Antibody design against the chromatin remodeling protein BSH

The target is BSH, a chromatin structure-remodeling complex protein from Pentapetalae plants, and the sequence used may be a single domain of it.

Target sequence: MKPYPAWTSFKSPVKFRIPTAENIVPIRLDIEIDGQRYRDTFTWNPSDPDSEISMFAKRTVKDLKLPPPFVTQIAQSIQVNIVVVARNFCG

The site spans strand residues from Pro26 to Trp44, helical stretches at Phe56 to Leu64 and Val80 to Asn88, and nearby loops. The binder is an antibody Fv.

Starting design: VH: DVKLVESGGGLVKLGGSLKLSCAASGFTFLLLAMSWVRQTPEKRLELVATISASGLRTYHPDTMKGRFTISRDNAKNTLYLQMSSLKSEDTALYYCARDGGPGGVWILYWGQGTTLTVSS VL: DVVMTQTPLSLPVSLGDPASISCRSSQSLLDSNGNTELHWYLQKPGQSPKLLIYKASNRESGVPDKFSGSGSGTDFTLKISRVEAEDQGVYFCSQSLIDLPTFGGGTKLEIK

The two are predicted to dock like this:
């Protein structure tokens, strides 16, 4: 049985041995900086290392030819979305 | 005008493979996430796959995992769904769908769909 | 996965009469910003689904005001004040808050 990610299942009673797929968090971003806009929707595994967030942000900015300030904003927005979803599950 | 045109559907035998395409126009394709949604003969709607704007993140529900692969070619403004190991329950009308604009409805614009029929 | 349950599955209605369609979710659809991520689509015969109501109660651009959505938490209602022939089709509710979008089973509205 895979453990739940601690912060997304904070007070959840452990149902033993749920045979499981990975826990997936939906992420919806709508970011505008200096008249340029980035809108995206994807999923994230909250158990993934934070370094994957930085790598995704950098690669997205490069692949979509977005200005450099988007890197930080994308990364921060993903972190915020993960925390918000965890609170919804726990609340 | 947002326009989504699906193609590639047809009749396929059990266990077979098929690749669907969706040609997109009327918006900046590379800036928006895309999805495939199917409608069964009983009219039920099911998300099949979703892909981020750059194609770096994809998701398939567990029932599709390993059999279906979403992809996109941003230079050609085209979304794809590669399907394999087809089962009779995969018979459906397959829609290409675009993420919403400001305010965030995930499945906002739908194409006309392309039909897959899986025969024994 | 969030289960969306629609009732009724079939709704024959006389021309000019009101109609009401229910949607229930297995989990609350209220997000931390106070938005309710429940949406309604209409699929007219031979057409693809089109957004009708978003975030429980907001009409999409171009949607007549005879359509209204209401509800909160887990119980939602779509009302049509006066049904016309052009309102025929299948109505779907959908959630987009938890995991991936999921859809109700649909309600077929037809003039009897």
């Amino acid at each position: 049985m895979k453990p739940y990610p601690a912060w997304t299942s904070f007070k959840s009673p452990v149902k033993f041995r749920i045979p499981t797929a990975e826990n997936i968090v939906p992420i919806r971003l709508d970011i505008e900086i200096d008249g340029q806009r980035y809108r995206d929707t994807f999923t994230w595994n909250p158990s993934d290392p934070d370094s994957e967030i930085s790598m995704f942000a950098k690669r997205t900015v490069k692949d979509l030819k977005l200005p450099p300030p988007f890197v930080t904003q994308i990364a921060q927005s993903i972190q915020v979305n993960i925390v918000v979803v965890a609170r919804n599950f726990c609340g | 005008d947002v326009k989504l045109v699906e193609s590639g559907g047809g009749l396929v035998k059990l266990g077979g493979s098929l690749k669907l395409s969706c040609a997109a126009s009327g918006f900046t394709f590379l800036l928006l996430a895309m999805s495939w949604v199917r409608q069964t003969p009983e009219k039920r709607l099911e998300l099949v796959a979703t892909i981020s704007a750059s194609g770096l993140r994809t998701y398939h529900p567990d029932t599709m995992k390993g059999r279906f692969t979403i992809s996109r070619d941003n230079a050609k403004n085209t979304l794809y769904l590669q399907m394999s190991s087809l089962k009779s329950e995969d018979t459906a009308l397959y829609y290409c769908a675009r993420d919403g604009g400001p305010g965030g409805v995930w499945i906002l614009y739908w194409g006309q769909g392309t039909t897959l029929t899986v025969s024994s | 996965d969030v289960v969306m349950t629609q009732t009724p599955l079939s709704l024959p209605v006389s021309l000019g009469d009101p109609a009401s369609i229910s949607c229930r979710s297995s989990q609350s659809l209220l997000d931390s910003n106070g938005n309710t991520e429940l949406h309604w689509y209409l699929q007219k015969p031979g057409q693809s689904p089109k957004l009708l109501i978003y975030k429980a109660s907001n009409r999409e651009s171009g949607v007549p005001d005879k359509f209204s959505g209401s509800g909160s938490g887990t119980d939602f209602t779509l009302k049509i004040s006066r049904v016309e022939a052009e309102d025929q089709g299948v109505y779907f509710c959908s959630q987009s808050l938890i995991d991936l979008p999921t859809f109700g089973g649909g309600t077929k509205l037809e003039i009897k």

H: and L: mark heavy and light chain residues, numbered sequentially along each chain; residues without a prefix belong to the target. Every structure and outcome here is computed, with no experiment behind it. Each mutant is compared with the parent sequence, the best design so far. At the outset, the parent has no reliably modelled position on the target.

1. The mutations are H:Arg57 to Ile in CDR-H2 and H:Asp99 to Ser in CDR-H3. Assessed for binding, this mutant is predicted to bind less strongly than the parent sequence. Both mutations remove a charge, but neither design docks reliably, so contacts cannot explain the loss.

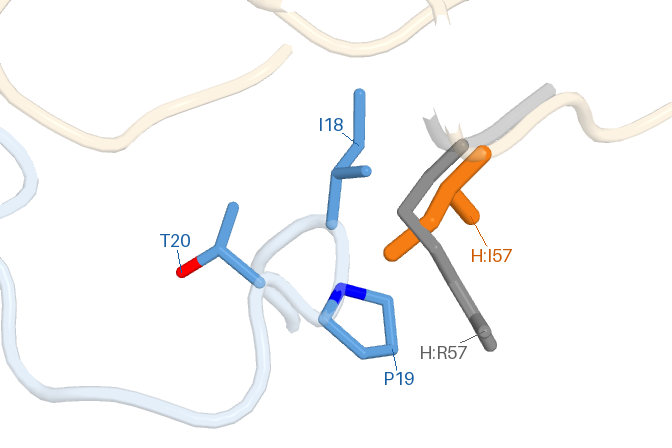
H:Arg57 to Ile near Ile18, Pro19 and Thr20, with the parent overlaid on the mutant's pose; old side chains are gray, new ones orange and target residues blue. Throughout, dashed lines are the polar contacts of just the one model drawn; the discussion ignores those that don't recur across predictions.

2. Following H:Arg57 to Phe alone, the binder is expected to bind less tightly. Placement remains uncertain. Both hydrophobic replacements at this position accompany a loss, which tentatively suggests a preference for a flexible, charged side chain.

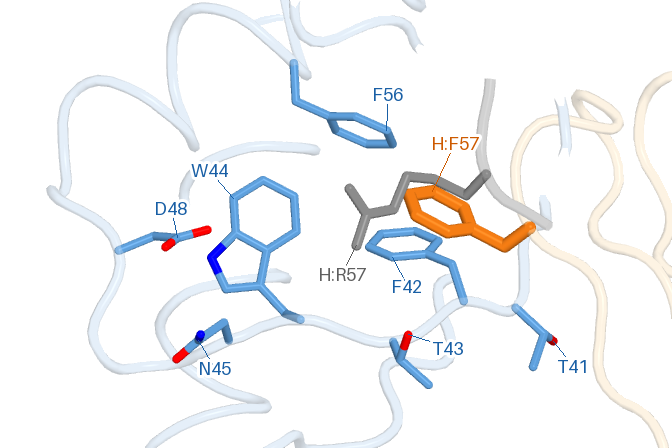
H:Arg57 to Phe, with Phe42, Trp44 and Phe56.

3. Should H:Asp99 to Glu and H:Gly101 to Gln be adopted in CDR-H3, the target is predicted to be held more weakly. One lengthens an acid and the other gives a flexible loop position a side chain. With no trustworthy pose, the cause is unknown, and the starting design remains the parent.

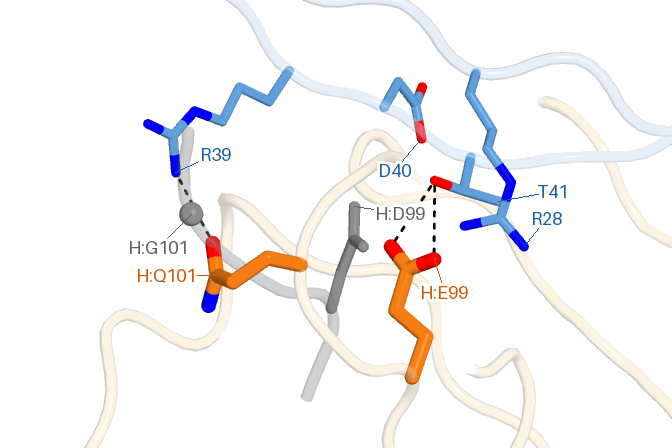
H:Asp99 to Glu and H:Gly101 to Gln, with Arg28, Arg39, Asp40 and Thr41.

4. This mutant combines H:Leu30 to Lys in CDR-H1 with L:Asn33 to Tyr in CDR-L1. Its modelled binding is stronger than the parent's. A credible pose now appears, in which H:Lys30 grazes Leu64 and L:Tyr33 rests against Val84. An aromatic ring suits a hydrophobic helix surface, while lysine tolerates solvent better than leucine. Either could contribute, and both are carried forward.

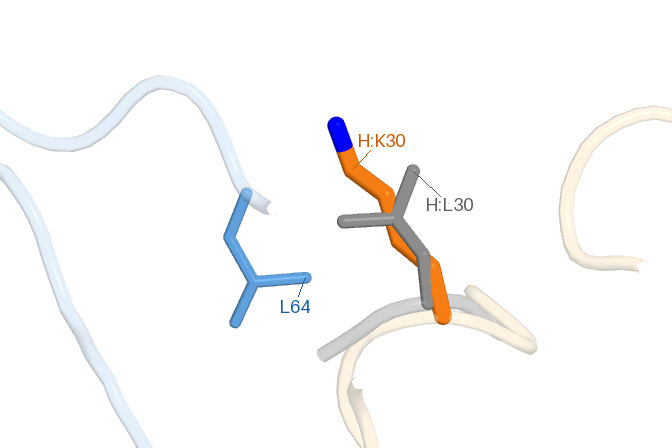
H:Leu30 to Lys, beside Leu64.

5. Following H:Asp99 to Ser and H:Pro102 to Val, the binder is expected to bind far less tightly. In the parent, H:Asp99 forms a salt bridge with Arg28 and a hydrogen bond to Thr41, while H:Pro102 lies against Leu29, Asp30 and Arg39. The mutant no longer docks reliably. Serine cannot balance the arginine's charge and valine lacks proline's backbone constraint, so either may unsettle CDR-H3.

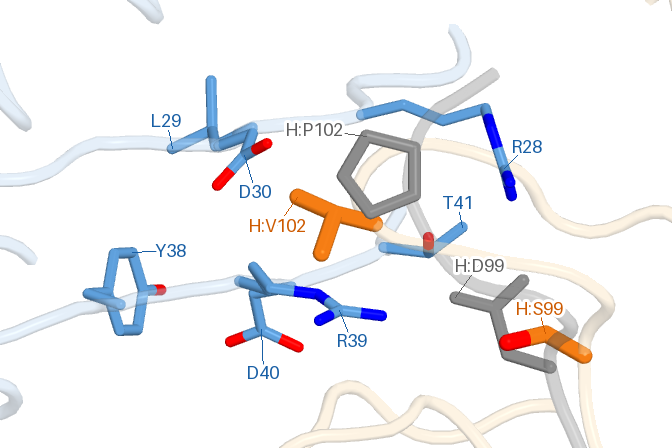
H:Pro102 to Val and H:Asp99 to Ser, overlaid on the parent's pose, with Arg28, Leu29, Asp30, Arg39 and Thr41.

6. With H:Ala33 to Ser in CDR-H1 and H:Ile51 to Val in CDR-H2, the target should be held about equally tightly, by prediction. Alanine sits against Thr41; serine also reaches Asp40 and hydrogen bonds to the backbone and side chain of Thr41. H:51 only brushes Thr41 in either form. New hydrogen bonds need not bring a gain, perhaps because they replace bonds to water. The parent is retained.

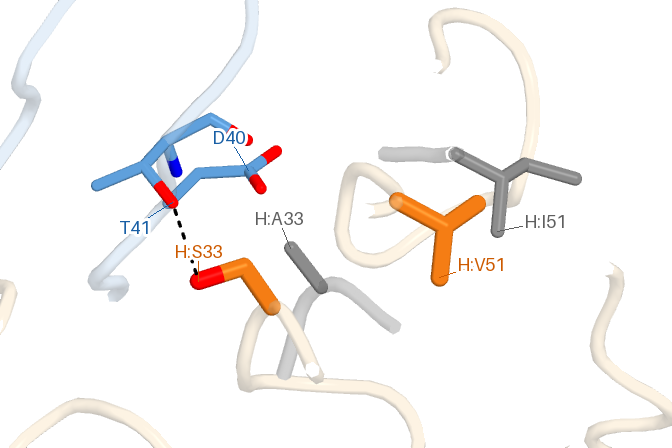
H:Ala33 to Ser and H:Ile51 to Val, with Asp40 and Thr41.

7. The mutant with H:Tyr59 to Phe in CDR-H2 and H:Gly101 to Ala is predicted to bind about as strongly as the parent sequence. The ring at H:59 trades Ile24 for Thr43. H:101 loses its backbone hydrogen bond to Arg28 and just reaches Arg39, while H:Pro102 leaves Leu29 and Asp30. These contacts appear dispensable or compensated. Neither mutation is kept.

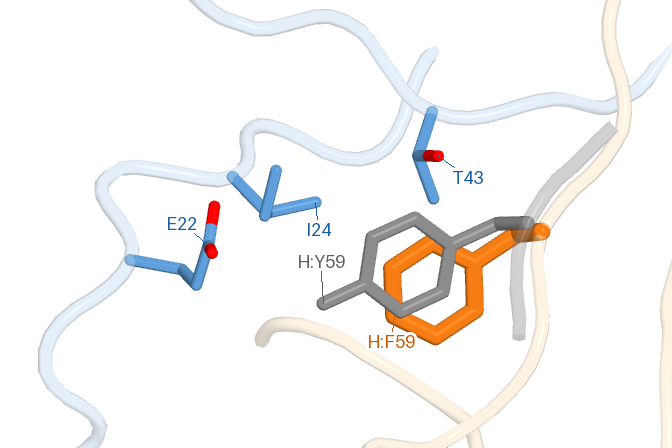
H:Tyr59 to Phe, with Glu22, Ile24 and Thr43.

8. Following H:Ser52 to Arg in CDR-H2 and H:Trp106 to Phe in CDR-H3, predicted binding is much weaker. The parent's serine fits against Phe42, and its tryptophan covers Pro26 and Thr41; the mutant has no dependable pose. Arginine may be too large for the serine's space, though the smaller ring at H:106 could also matter.

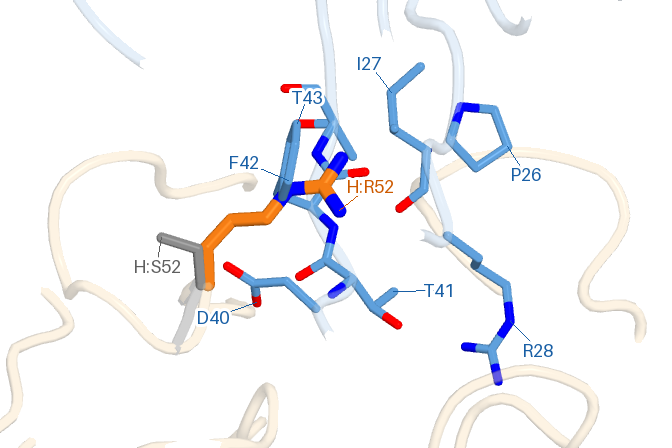
H:Ser52 to Arg, overlaid on the parent's pose, with Asp40, Thr41, Phe42 and Thr43.

9. Should H:Arg57 to Lys and H:Trp106 to Gln be adopted, the target is expected to be held more tightly. Lysine keeps arginine's packing against Phe42, Trp44 and Phe56 but gives up the salt bridge to Glu52. Glutamine keeps Thr41 and loses Pro26, and H:Pro102 withdraws from Leu29 and Asp30. Lost contacts do not explain a gain, though slimmer side chains might let the loops seat better. Both mutations enter the parent sequence.

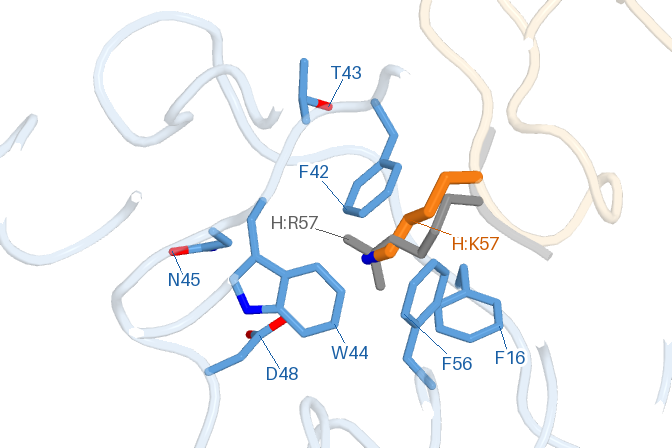
H:Arg57 to Lys, with Phe42, Trp44, Asp48 and Phe56.

10. Here H:Ser52 to Arg is paired with H:Gly100 to Asp in CDR-H3. The computed binding is far weaker than the parent's. Beforehand, the serine contacts Phe42 and the glycine skims Arg39; afterward, the binder cannot be placed with confidence. An acid near Arg39 looks attractive, but any benefit is hidden. A second large loss involving H:Arg52 supports the idea of crowding without isolating it.

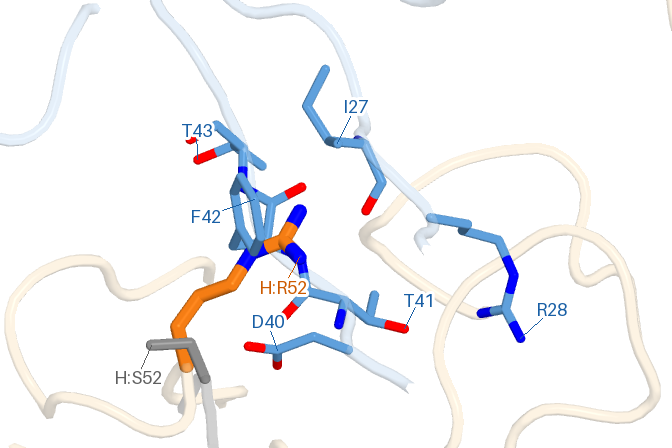
H:Ser52 to Arg, overlaid on the parent's pose, with Ile27, Asp40, Thr41 and Phe42.

11. Following H:Leu56 to Tyr in CDR-H2 and L:Ser32 to Asn in CDR-L1, the binder is expected to bind far less tightly. The leucine nestles against Phe56 and Arg59, and the serine lightly touches Val84 and Asn88. The mutant's pose is unreliable. A rigid ring may fit this helix surface less well than leucine, but the asparagine cannot be ruled out.

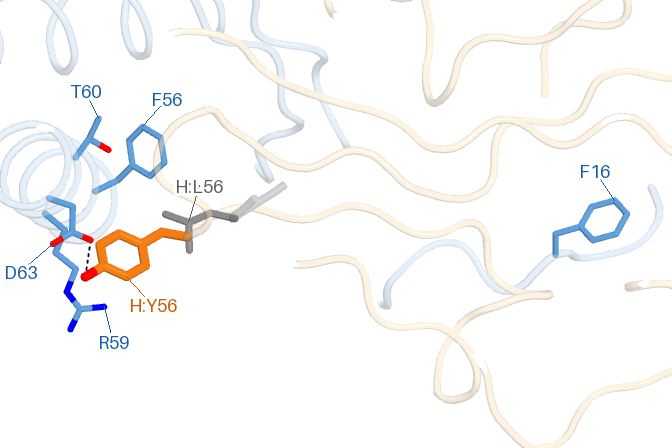
H:Leu56 to Tyr, with Phe56, Arg59, Thr60 and Asp63.

12. With H:Lys57 back to Arg and L:Leu100 to Ser in CDR-L3, the predicted hold on the target weakens. Arginine retains the packing on Phe42, Trp44 and Phe56 and adds salt bridges to Asp48 and Glu52. Serine loses leucine's slight contact with Thr43. As in mutant 9, the design with lysine fares better, although a second mutation again confounds the comparison. Added salt bridges evidently do not guarantee improvement.

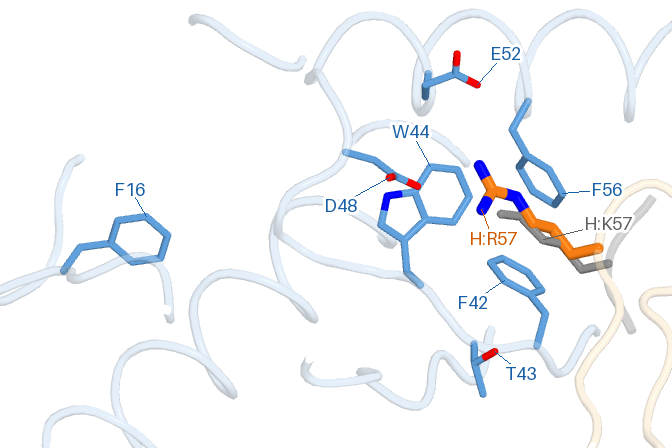
H:Lys57 to Arg, with Phe42, Trp44, Asp48, Glu52 and Phe56.

13. The mutant carrying H:Ser52 to Asp and H:Gly101 to Phe is predicted to bind much less strongly than the parent sequence. The serine's fit against Phe42 and the glycine's light contact with Arg39 give way to an uncertain pose. Burying a charge beside Phe42 could be costly, as could forcing a ring into a loop position where alanine was tolerated.

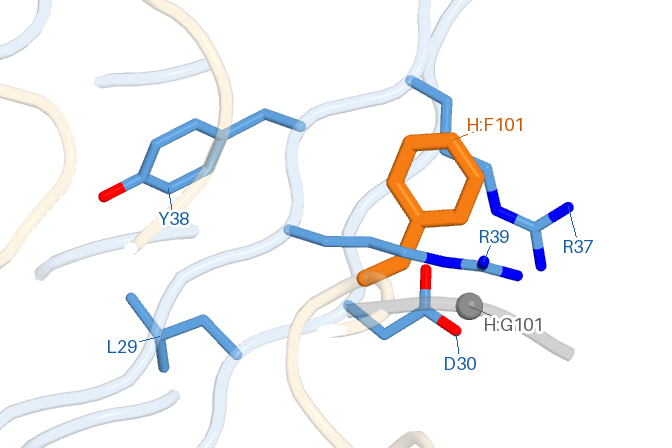
H:Gly101 to Phe, overlaid on the parent's pose, with Leu29, Asp30, Arg37 and Arg39.

14. Following H:Ala33 to Tyr and L:Tyr33 to Leu, expected binding falls sharply. In the parent, the alanine lies against Asp40 and Thr41, and the tyrosine grazes Val80 and Val84. No convincing pose survives. Since serine was tolerated at H:33, tyrosine may simply be too large there, although removing the light chain ring may also contribute.

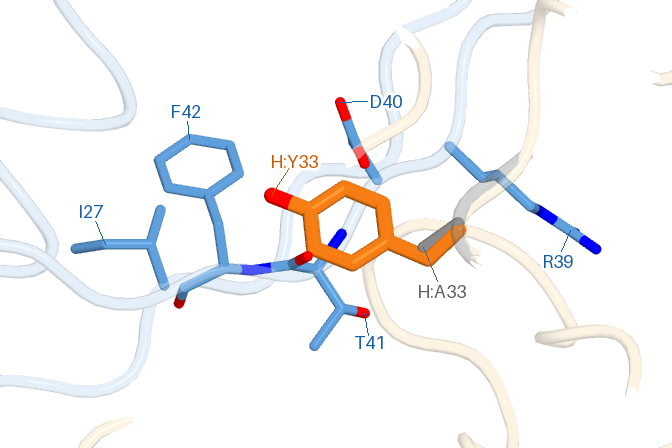
H:Ala33 to Tyr, overlaid on the parent's pose, with Arg39, Asp40, Thr41 and Phe42.

15. Should H:Ser54 to His in CDR-H2 and H:Gly101 to Gln be adopted, the target is predicted to be held far more weakly. The serine originally meets Leu64 and the glycine just reaches Arg39, but the mutant has no reliable placement. Both mutations add bulk, so crowding is plausible at either position. Glutamine at H:101 also accompanied the loss in mutant 3.

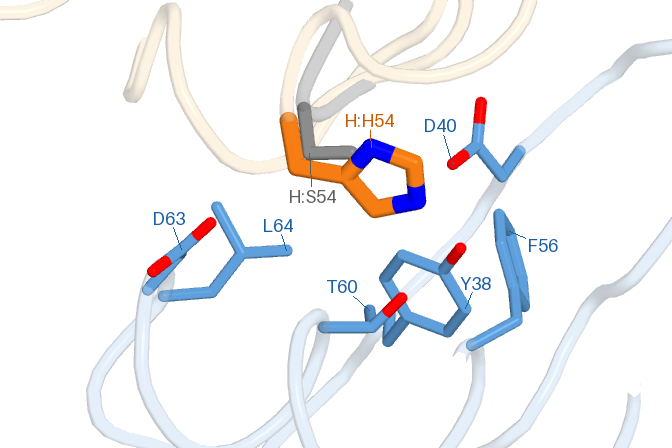
H:Ser54 to His, with Phe56, Thr60, Asp63 and Leu64.

16. This mutant has H:Pro102 to Lys and H:Gly104 to Glu, both in CDR-H3. Its modelled binding is weaker than the parent's. The proline has no stable contact by now, and lysine only brushes Asp30, Arg37 and Arg39. Glutamate exchanges glycine's backbone hydrogen bond to Arg28 for a glancing contact, and the pose shifts. Nearby opposite charges yield no salt bridge, perhaps because replacing proline and glycine reshapes the loop.

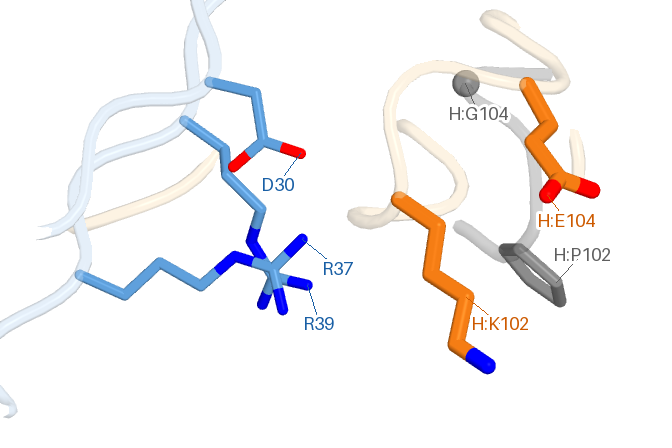
H:Gly104 to Glu and H:Pro102 to Lys, with the parent overlaid on the mutant's pose, beside Asp30, Arg37 and Arg39.

17. Following H:Ser54 to Ala and L:Ser32 to Tyr, the binder is expected to bind more tightly. Alanine keeps Leu64 and adds Thr60. Where L:Ser32 only skimmed Val84 and Asn88, tyrosine lies against Val84 and Arg87 and hydrogen bonds to the arginine. A small nonpolar group plausibly suits the first helix, and a ring can bridge the gap to the second. Their shares of the gain are unknown, and both are kept.

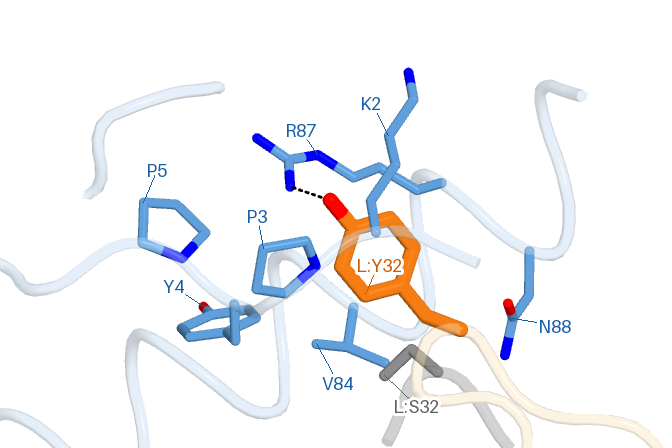
L:Ser32 to Tyr, with Tyr4, Val84, Arg87 and Asn88.

18. With H:Leu108 to Phe alone in CDR-H3, the predicted hold on the target tightens. Neither side chain makes a stable target contact, so the effect is probably indirect, through loop shape. H:Gly103 gains a backbone hydrogen bond to Asp30, and H:Arg98 no longer sits close to the like-charged Arg39. These changes may outweigh the loss of H:Ala33's packing on Thr41 and H:Asp99's hydrogen bond to it. The mutation is kept.

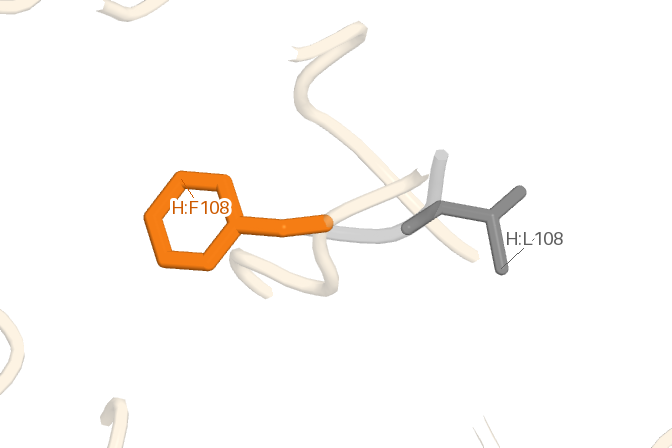
H:Leu108 to Phe, with no target residue near enough to be drawn.

Mutant 18 is the best design overall. It carries H:Lys30, H:Ala54, H:Lys57, H:Gln106, H:Phe108, L:Tyr32 and L:Tyr33. Its predicted binding is far better than the starting design's, though confidence in the interface is only moderate.

Final design: VH: DVKLVESGGGLVKLGGSLKLSCAASGFTFKLLAMSWVRQTPEKRLELVATISAAGLKTYHPDTMKGRFTISRDNAKNTLYLQMSSLKSEDTALYYCARDGGPGGVQIFYWGQGTTLTVSS VL: DVVMTQTPLSLPVSLGDPASISCRSSQSLLDYYGNTELHWYLQKPGQSPKLLIYKASNRESGVPDKFSGSGSGTDFTLKISRVEAEDQGVYFCSQSLIDLPTFGGGTKLEIK

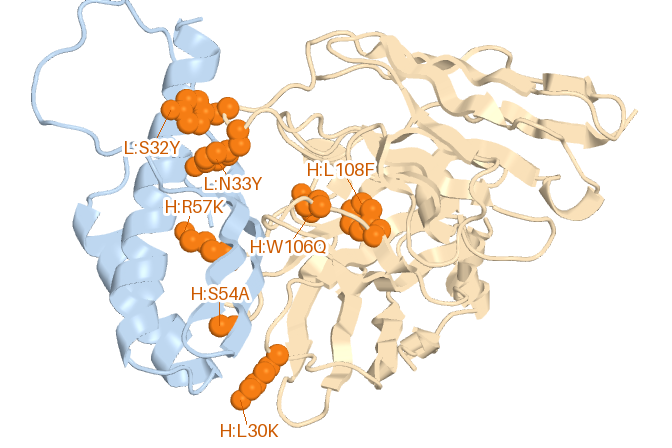
The final complex, with the target pale blue, the binder pale orange and side chains that differ from the start as orange spheres.

What does this target want? Most mutations came in pairs, so preferences at single positions remain inferences. The predictions favor a closely fitting CDR-H2: serine at H:52 against Phe42, alanine at H:54 against Thr60 and Leu64, leucine at H:56 against Phe56 and Arg59, and lysine at H:57 along Phe42, Trp44 and Phe56. An aromatic ring at H:59 covers Phe42 and Thr43, while H:Lys30 and H:Leu31 contact Leu64. In CDR-L1, tyrosines are favored at L:32, against Val84 and Arg87, and at L:33, which finally rests on Tyr4.

Along the target's strands, the models favor backbone hydrogen bonds, from H:Ala53 to Asp40, H:Gly103 to Asp30 and L:Ser96 to Arg28. They also favor a CDR-H3 that keeps H:Asp99 and its glycines, with glutamine at H:106 against Arg28 and Thr41 and phenylalanine at H:108 behind the interface. They argue against bulky side chains at H:33, H:54 and H:101, against size or charge at H:52, and against adding charges merely because the target offers an opposite one nearby.